User: The target is a CSD domain-containing protein from Bacillota.

Target sequence: MRGIVKFYSLVKGAGVIVADDHKEYPFKMADIVGVGLRRLSENQAVEFTPKELKATQVVAMGENA

Starting binder: QSLKKRLAKRALLRSIKKLKKIAKKYAKLAKGSVRADLTQFTKVLSELKIMLNAMEDGSEDAMSADDMIVYKKVLQKQLNDLINAYKASQ

This is the structural model for those sequences.
Amino acid sequence: MRGIVKFYSLVKGAGVIVADDHKEYPFKMADIVGVGLRRLSENQAVEFTPKELKATQVVAMGENA
Amino acid sequence: QSLKKRLAKRALLRSIKKLKKIAKKYAKLAKGSVRADLTQFTKVLSELKIMLNAMEDGSEDAMSADDMIVYKKVLQKQLNDLINAYKASQ
Repeated sequence: MRGIVKFYSLVKGAGVIVADDHKEYPFKMADIVGVGLRRLSENQAVEFTPKELKATQVVAMGENA
Repeated sequence: QSLKKRLAKRALLRSIKKLKKIAKKYAKLAKGSVRADLTQFTKVLSELKIMLNAMEDGSEDAMSADDMIVYKKVLQKQLNDLINAYKASQ
């Protein structure tokens, strides 16, 4: 599923994605897939796996770290 | 409850201090994008420390004790990944 990062709090290690289905999916820093820094910007395009109304396996799309 | 949260916060702050020292050591040795990433990681840790110290006890907090425990582990993994990137660049 695709979406856009609505916000991501570095202190909280948590954020919210607004998906293409127009629903909001909360996620944690641990759900971000990648090597190195797990930092997402507001409006970052992502792919993710929805699970129990949350986002998992969050993958950044394009260069926007 | 409050004690568990204060202990987790203390542990996370101690981990931030340790990880920051290690990241700065490798940043001095690294070049290019690996150096930039290590420098950014250090900056992120500094910002996190400031925000954790400003966080009010007993508020509707952004972060539970369990969240802080997981966050500590993820921060360690991120540094390990950057160190591995450094070693791969040698």

Advisor: All structures and outcomes here are computed by a structure prediction model rather than measured.

User: What happens when the binder takes V44W, A62I and K77H together?

Advisor: Predicted binding is greatly reduced. Originally, V44 in helix 2 rests against target L10, loop residue A62 has no steady contact, and K77 in helix 3 lies near the similarly positive target R38. The variant cannot be placed reliably. Tryptophan may crowd the interface, but no edit is isolated.

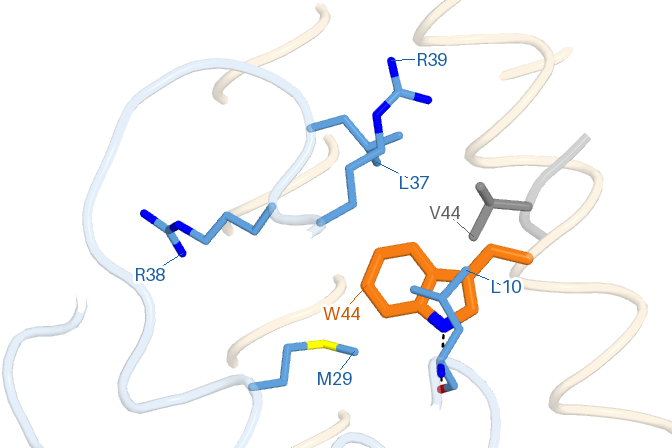
V44W with target L10, M29 and L37, showing the old side chain in gray, the new in orange and target residues in blue. The close-ups each come from a single predicted structure, whose polar contacts are dashed; a bond that most other predictions lack is treated as absent in the text.

User: What about E47D, M51V and K77H?

Advisor: This step ranks far worse than the start. In helix 2, E47 has no steady partner, while M51 touches target V11. Shortening both could spoil the fit, but the variant's position is uncertain and K77H may contribute.

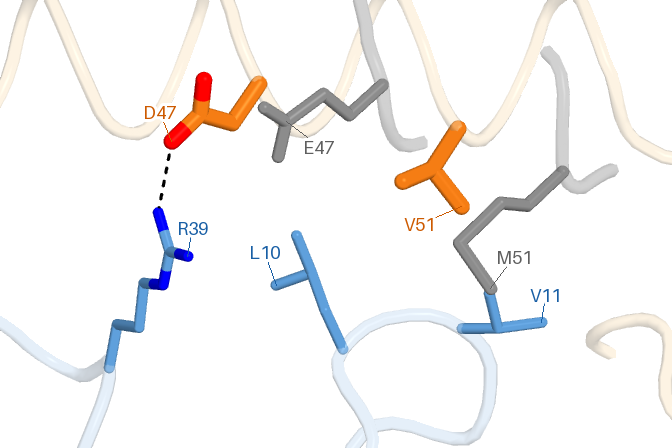
M51V and E47D with target L10, V11 and R39.

User: And M51I, V74A and D81N?

Advisor: Together they are computed to be unfavorable. Besides altering M51, they replace two helix 3 residues: V74, which meets target M29, A30 and R38, and D81, which lies against target V35 and hydrogen-bonds to the G36 backbone. No dependable arrangement emerges to show which edit matters.

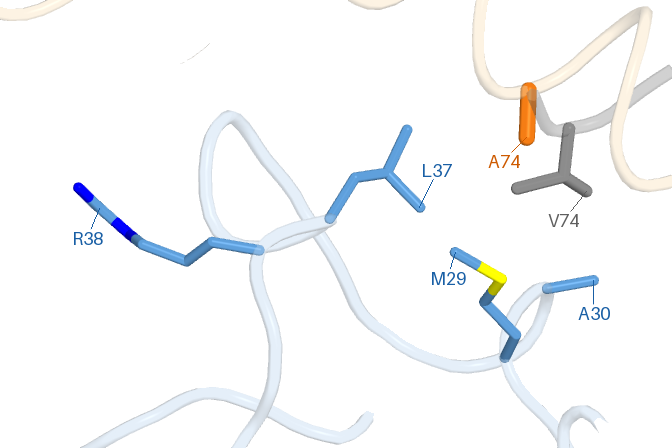
V74A with target M29, A30 and R38.

User: What does Y71A do alone?

Advisor: It brings a large predicted loss. From helix 3, Y71 contacts target V11, G13 and M29 and hydrogen-bonds to the L10 backbone. Alanine has neither the ring nor the hydroxyl, which probably explains why the binder no longer docks convincingly.

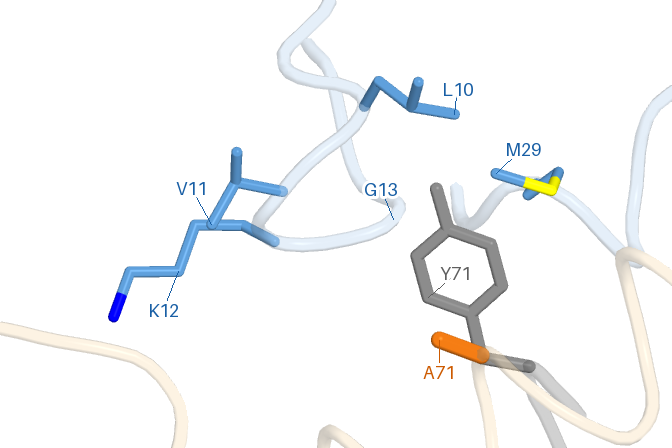
Y71A with target L10, V11, G13 and M29.

User: How does K31S fare?

Advisor: Predicted binding is essentially unchanged. Neither lysine nor serine in this binder loop holds on to the target, so there is apparently little to disturb.

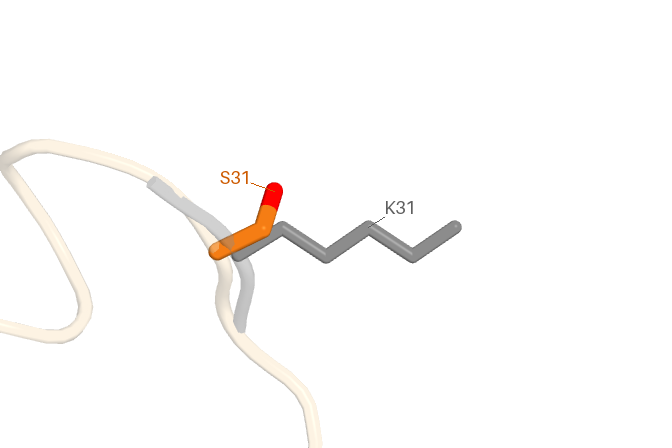
K31S, with the old binder overlaid on the new pose and no target residue close enough to draw.

User: And L48M?

Advisor: It ranks about the same, leaving the start as the running best. L48 in helix 2 sits against target V11, whereas methionine only grazes it, and binder V74 loses touch with target R38. Neither contact seems essential.

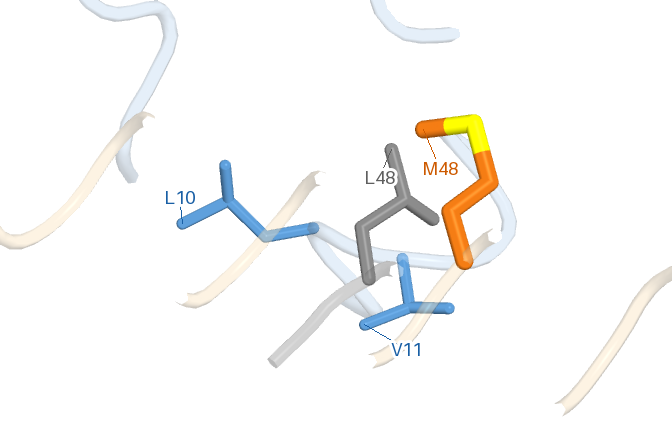
L48M with target L10 and V11.

User: What comes of D81F?

Advisor: The edit is computed to be strongly unfavorable. Aspartate's contacts with target V35 and G36 give way to an uncertain placement. A phenyl ring cannot hydrogen-bond to that loop's backbone and may be too bulky beside it.

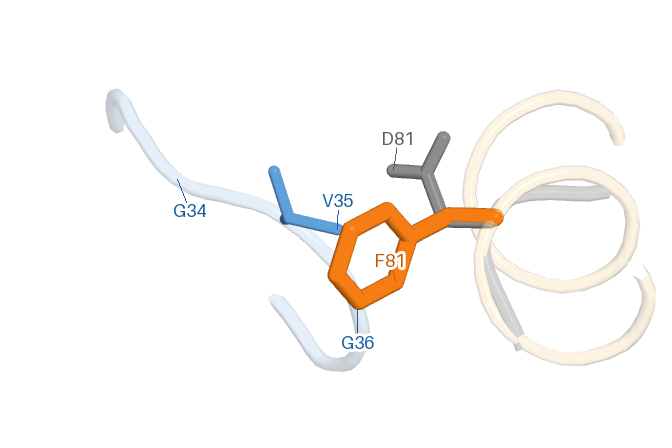
D81F overlaid on the earlier design's pose, with target G34, V35 and G36.

User: What about L75R?

Advisor: This is a large predicted gain, and it becomes the running best. L75 in helix 3 has no steady contact, but arginine lies against target M29 and hydrogen-bonds to the L10 backbone. Its length and hydrogen-bond donors likely suit that loop. Binder Y71 gives up its own bond to target L10 and touches K12, while binder Q78 shifts its hydrogen bonding from the target's R38 backbone to G36 and L37.

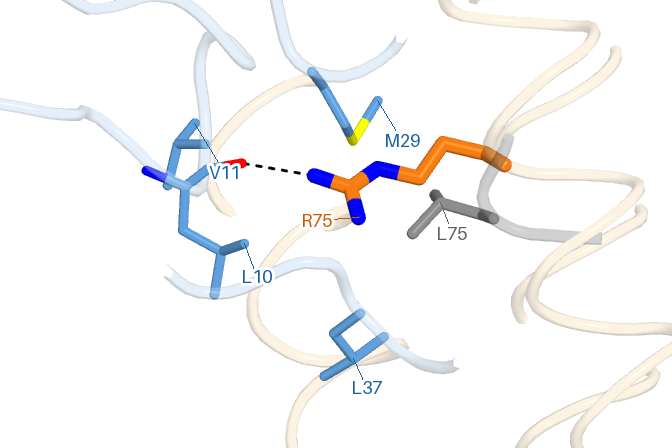
L75R with target L10, V11 and M29.

User: And R75E at the same position?

Advisor: Predicted binding falls sharply from the running best, and no reliable docking remains. Glutamate is shorter, negative and unable to donate a hydrogen bond to a backbone carbonyl, which suggests that being polar is not enough here.

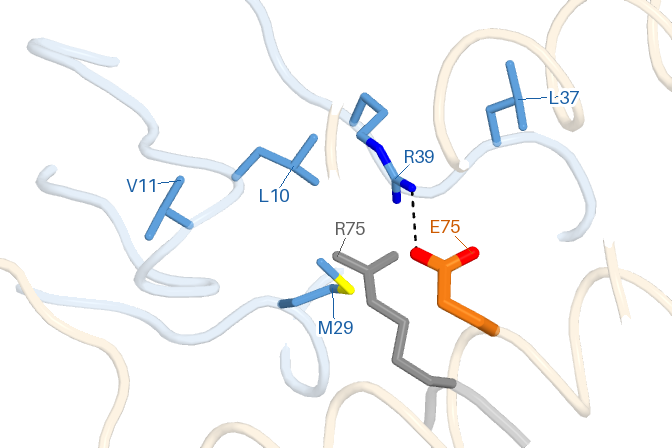
R75E with target L10, V11 and M29.

User: How do D37E, E47R and Q78Y fare together?

Advisor: They rank far worse. In the running best, D37 in helix 2 forms a salt bridge with target R39, E47 touches target V11, and Q78 bonds to the target's G36 and L37 backbone. Tyrosine may fit that loop poorly, but the complex is too uncertain to blame one edit.

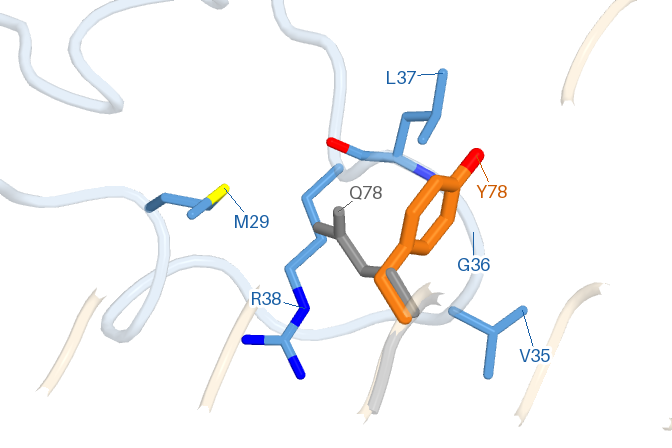
Q78Y overlaid on the earlier design's pose, with target G36, L37 and R38.

User: What does F41A do?

Advisor: A large predicted loss follows. The F41 ring in helix 2 presses against target L37, which alanine scarcely reaches. Covering this hydrophobic side chain appears important.

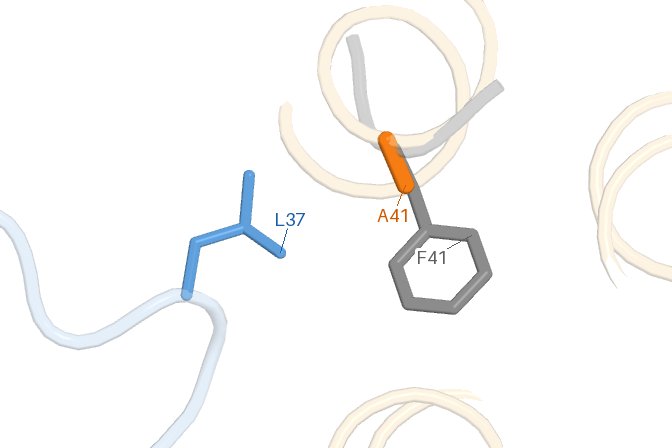
F41A with target L37.

User: And V74A by itself?

Advisor: Predicted binding is reduced. Valine fits against target M29 and A30, while alanine only brushes them, probably leaving a gap. Binder D81 gains contacts with target V35 and G36, evidently without making up the difference.

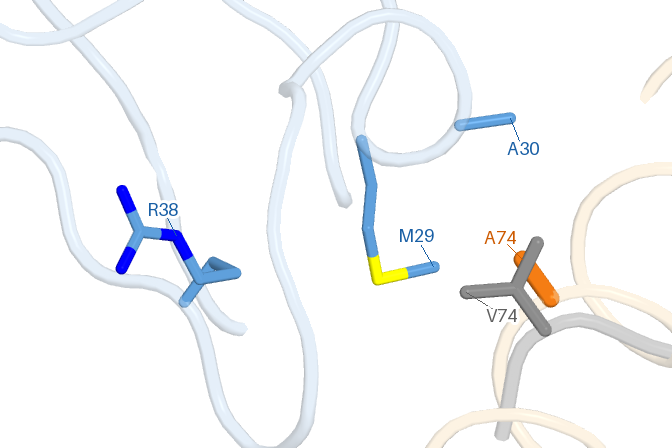
V74A with target M29, A30 and R38.

User: What about Q78V?

Advisor: It is computed to be highly unfavorable, and the binder's placement becomes doubtful. Glutamine's amide bonds to the target backbone at G36 and L37. Short, nonpolar valine cannot do that, a likely cause of the loss.

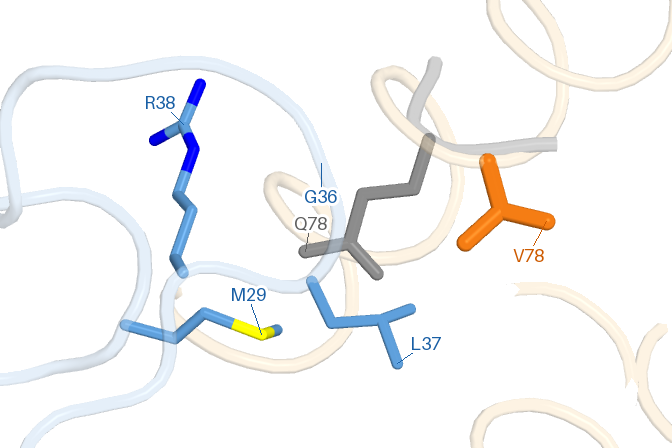
Q78V overlaid on the earlier design's pose, with target G36 and L37.

User: How does Q40I compare?

Advisor: It ranks about level, so the L75R design stays the running best. Q40 in helix 2 touches target L10 and L37 and hydrogen-bonds to R39; isoleucine keeps only the L37 contact. Binder D37 loses its salt bridge, but new contacts from D37 to target L37 and from D81 to target V35 and G36 may compensate.

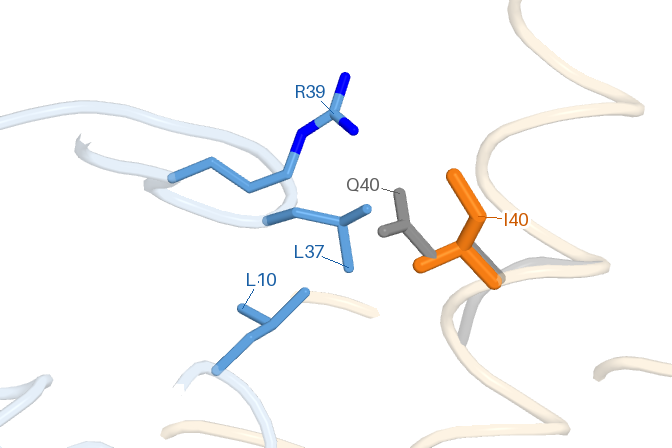
Q40I with target L10, L37 and R39.

User: What happens with E47A, M51W and K77E?

Advisor: Predicted binding is improved, and all three edits enter the running best. A47 keeps the contact with target V11, and W51 lies against target K12, as M51 does just before this step. E77 replaces a like-charge pairing with a salt bridge to target R38, and binder D81 engages target V35 and G36. Relieved repulsion or better nonpolar packing could each help, but this step cannot separate them.

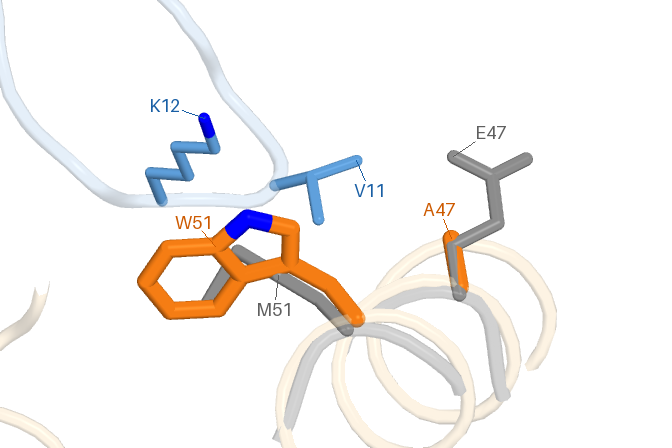
E47A and M51W with target V11 and K12.

User: And A85M?

Advisor: There is no clear predicted gain or loss, so A85 stays. Methionine reaches from helix 3 to target V35, where alanine has no steady contact, but the addition seems to count for little.

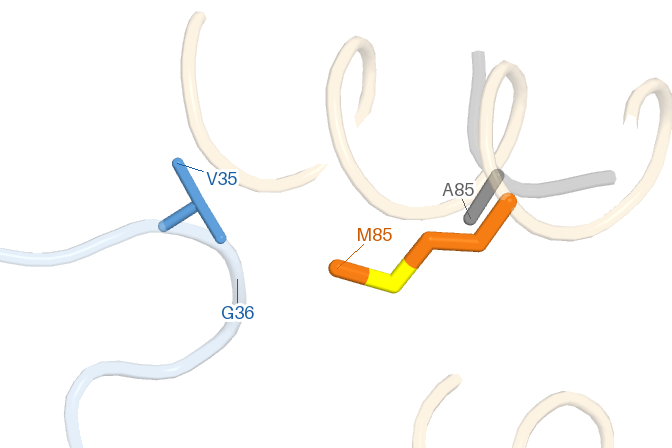
A85M with target V35 and G36.

User: What does E77Q do?

Advisor: Predicted binding is about unchanged, and E77 is kept. Glutamine loses the salt bridge to target R38, so that bridge appears dispensable. If position 77 contributes to the earlier gain, removing lysine's positive charge is the likelier reason.

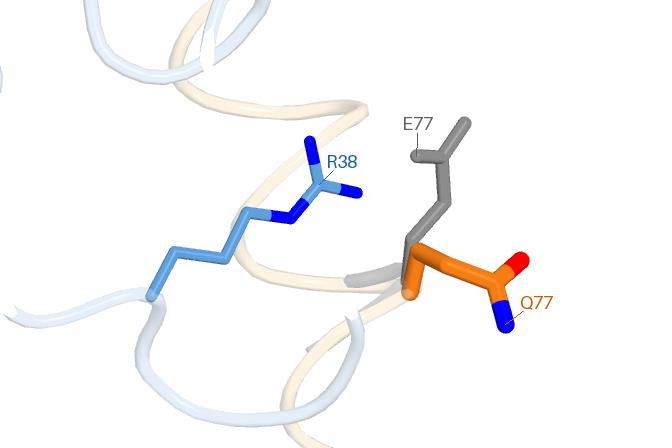
E77Q with target R38.

User: How does L48A fare?

Advisor: It is computed to be favorable and becomes the running best. Alanine keeps little of leucine's contact with target V11, but binder R75 gains a bond to that residue's backbone, and binder loop residue D61 settles against target K12. A few contacts with target L10, G36 and L37 lapse. Since L48M also loosens the V11 contact without a gain, alanine's small size may be what lets its neighbors fit better.

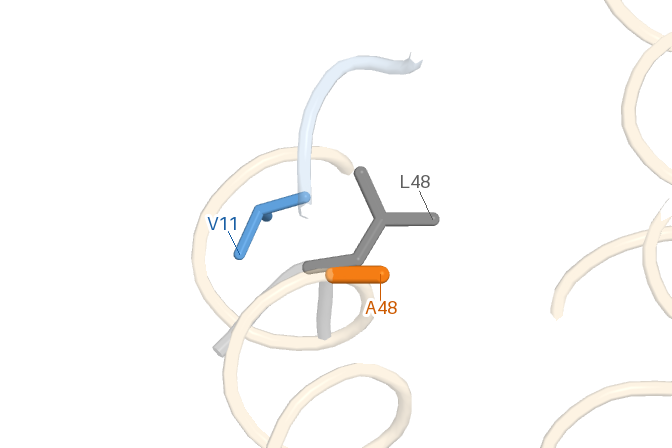
L48A with target V11.

User: And Q40E?

Advisor: This step ranks about the same, so Q40 remains. Glutamate still touches target L37 and turns the hydrogen bond with target R39 into a salt bridge, while binder Q78 loses its packing against L37. As with Q40I, the position looks tolerant.

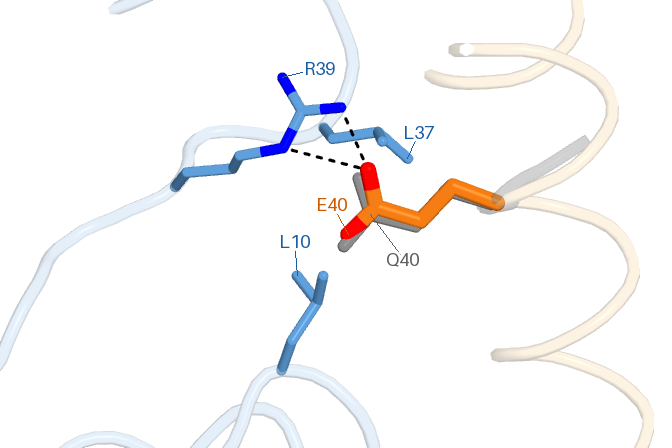
Q40E with target L10, L37 and R39.

User: Which design is best overall, and what does this target want from a binder?

Advisor: The best carries E47A, L48A, M51W, L75R and K77E, and its predicted binding is greatly improved over the start.

Its sequence is: QSLKKRLAKRALLRSIKKLKKIAKKYAKLAKGSVRADLTQFTKVLSAAKIWLNAMEDGSEDAMSADDMIVYKKVRQEQLNDLINAYKASQ

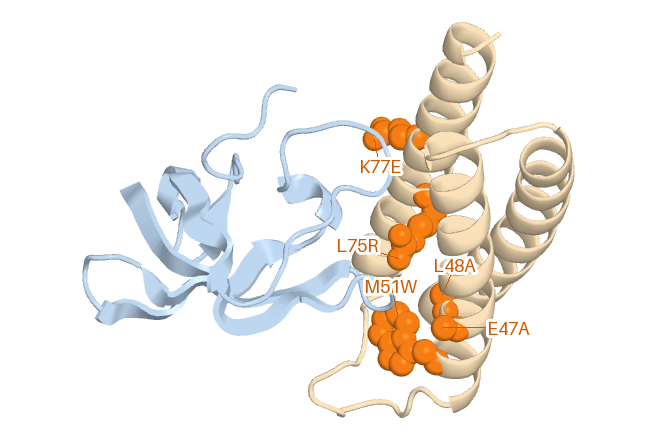
The whole final complex, with the target in pale blue, the binder in pale orange and side chains that differ from the start as orange spheres.

The predictions favor long polar side chains on helix 3 that hydrogen-bond to the target's loop backbones: arginine at 75 for target L10 and V11, and glutamine at 78 for target L37. Aspartate at 81 adds a bond to target G36. Around these they favor hydrophobic packing, with binder F41 on target L37, Y71 on target K12 and M29, and V74 on target M29 and A30.

Near target V11, a small residue at binder position 48 is preferred. Binder A47, W51 and E77 are supported only as a group, with neutral glutamine serving about as well at 77. Positions 31, 40 and 85 tolerate the edits tried, and an extra contact or salt bridge need not improve predicted binding.

The predictions argue against trimming binder F41, Y71 or V74 to alanine, and against glutamate at 75, valine at 78 or phenylalanine at 81.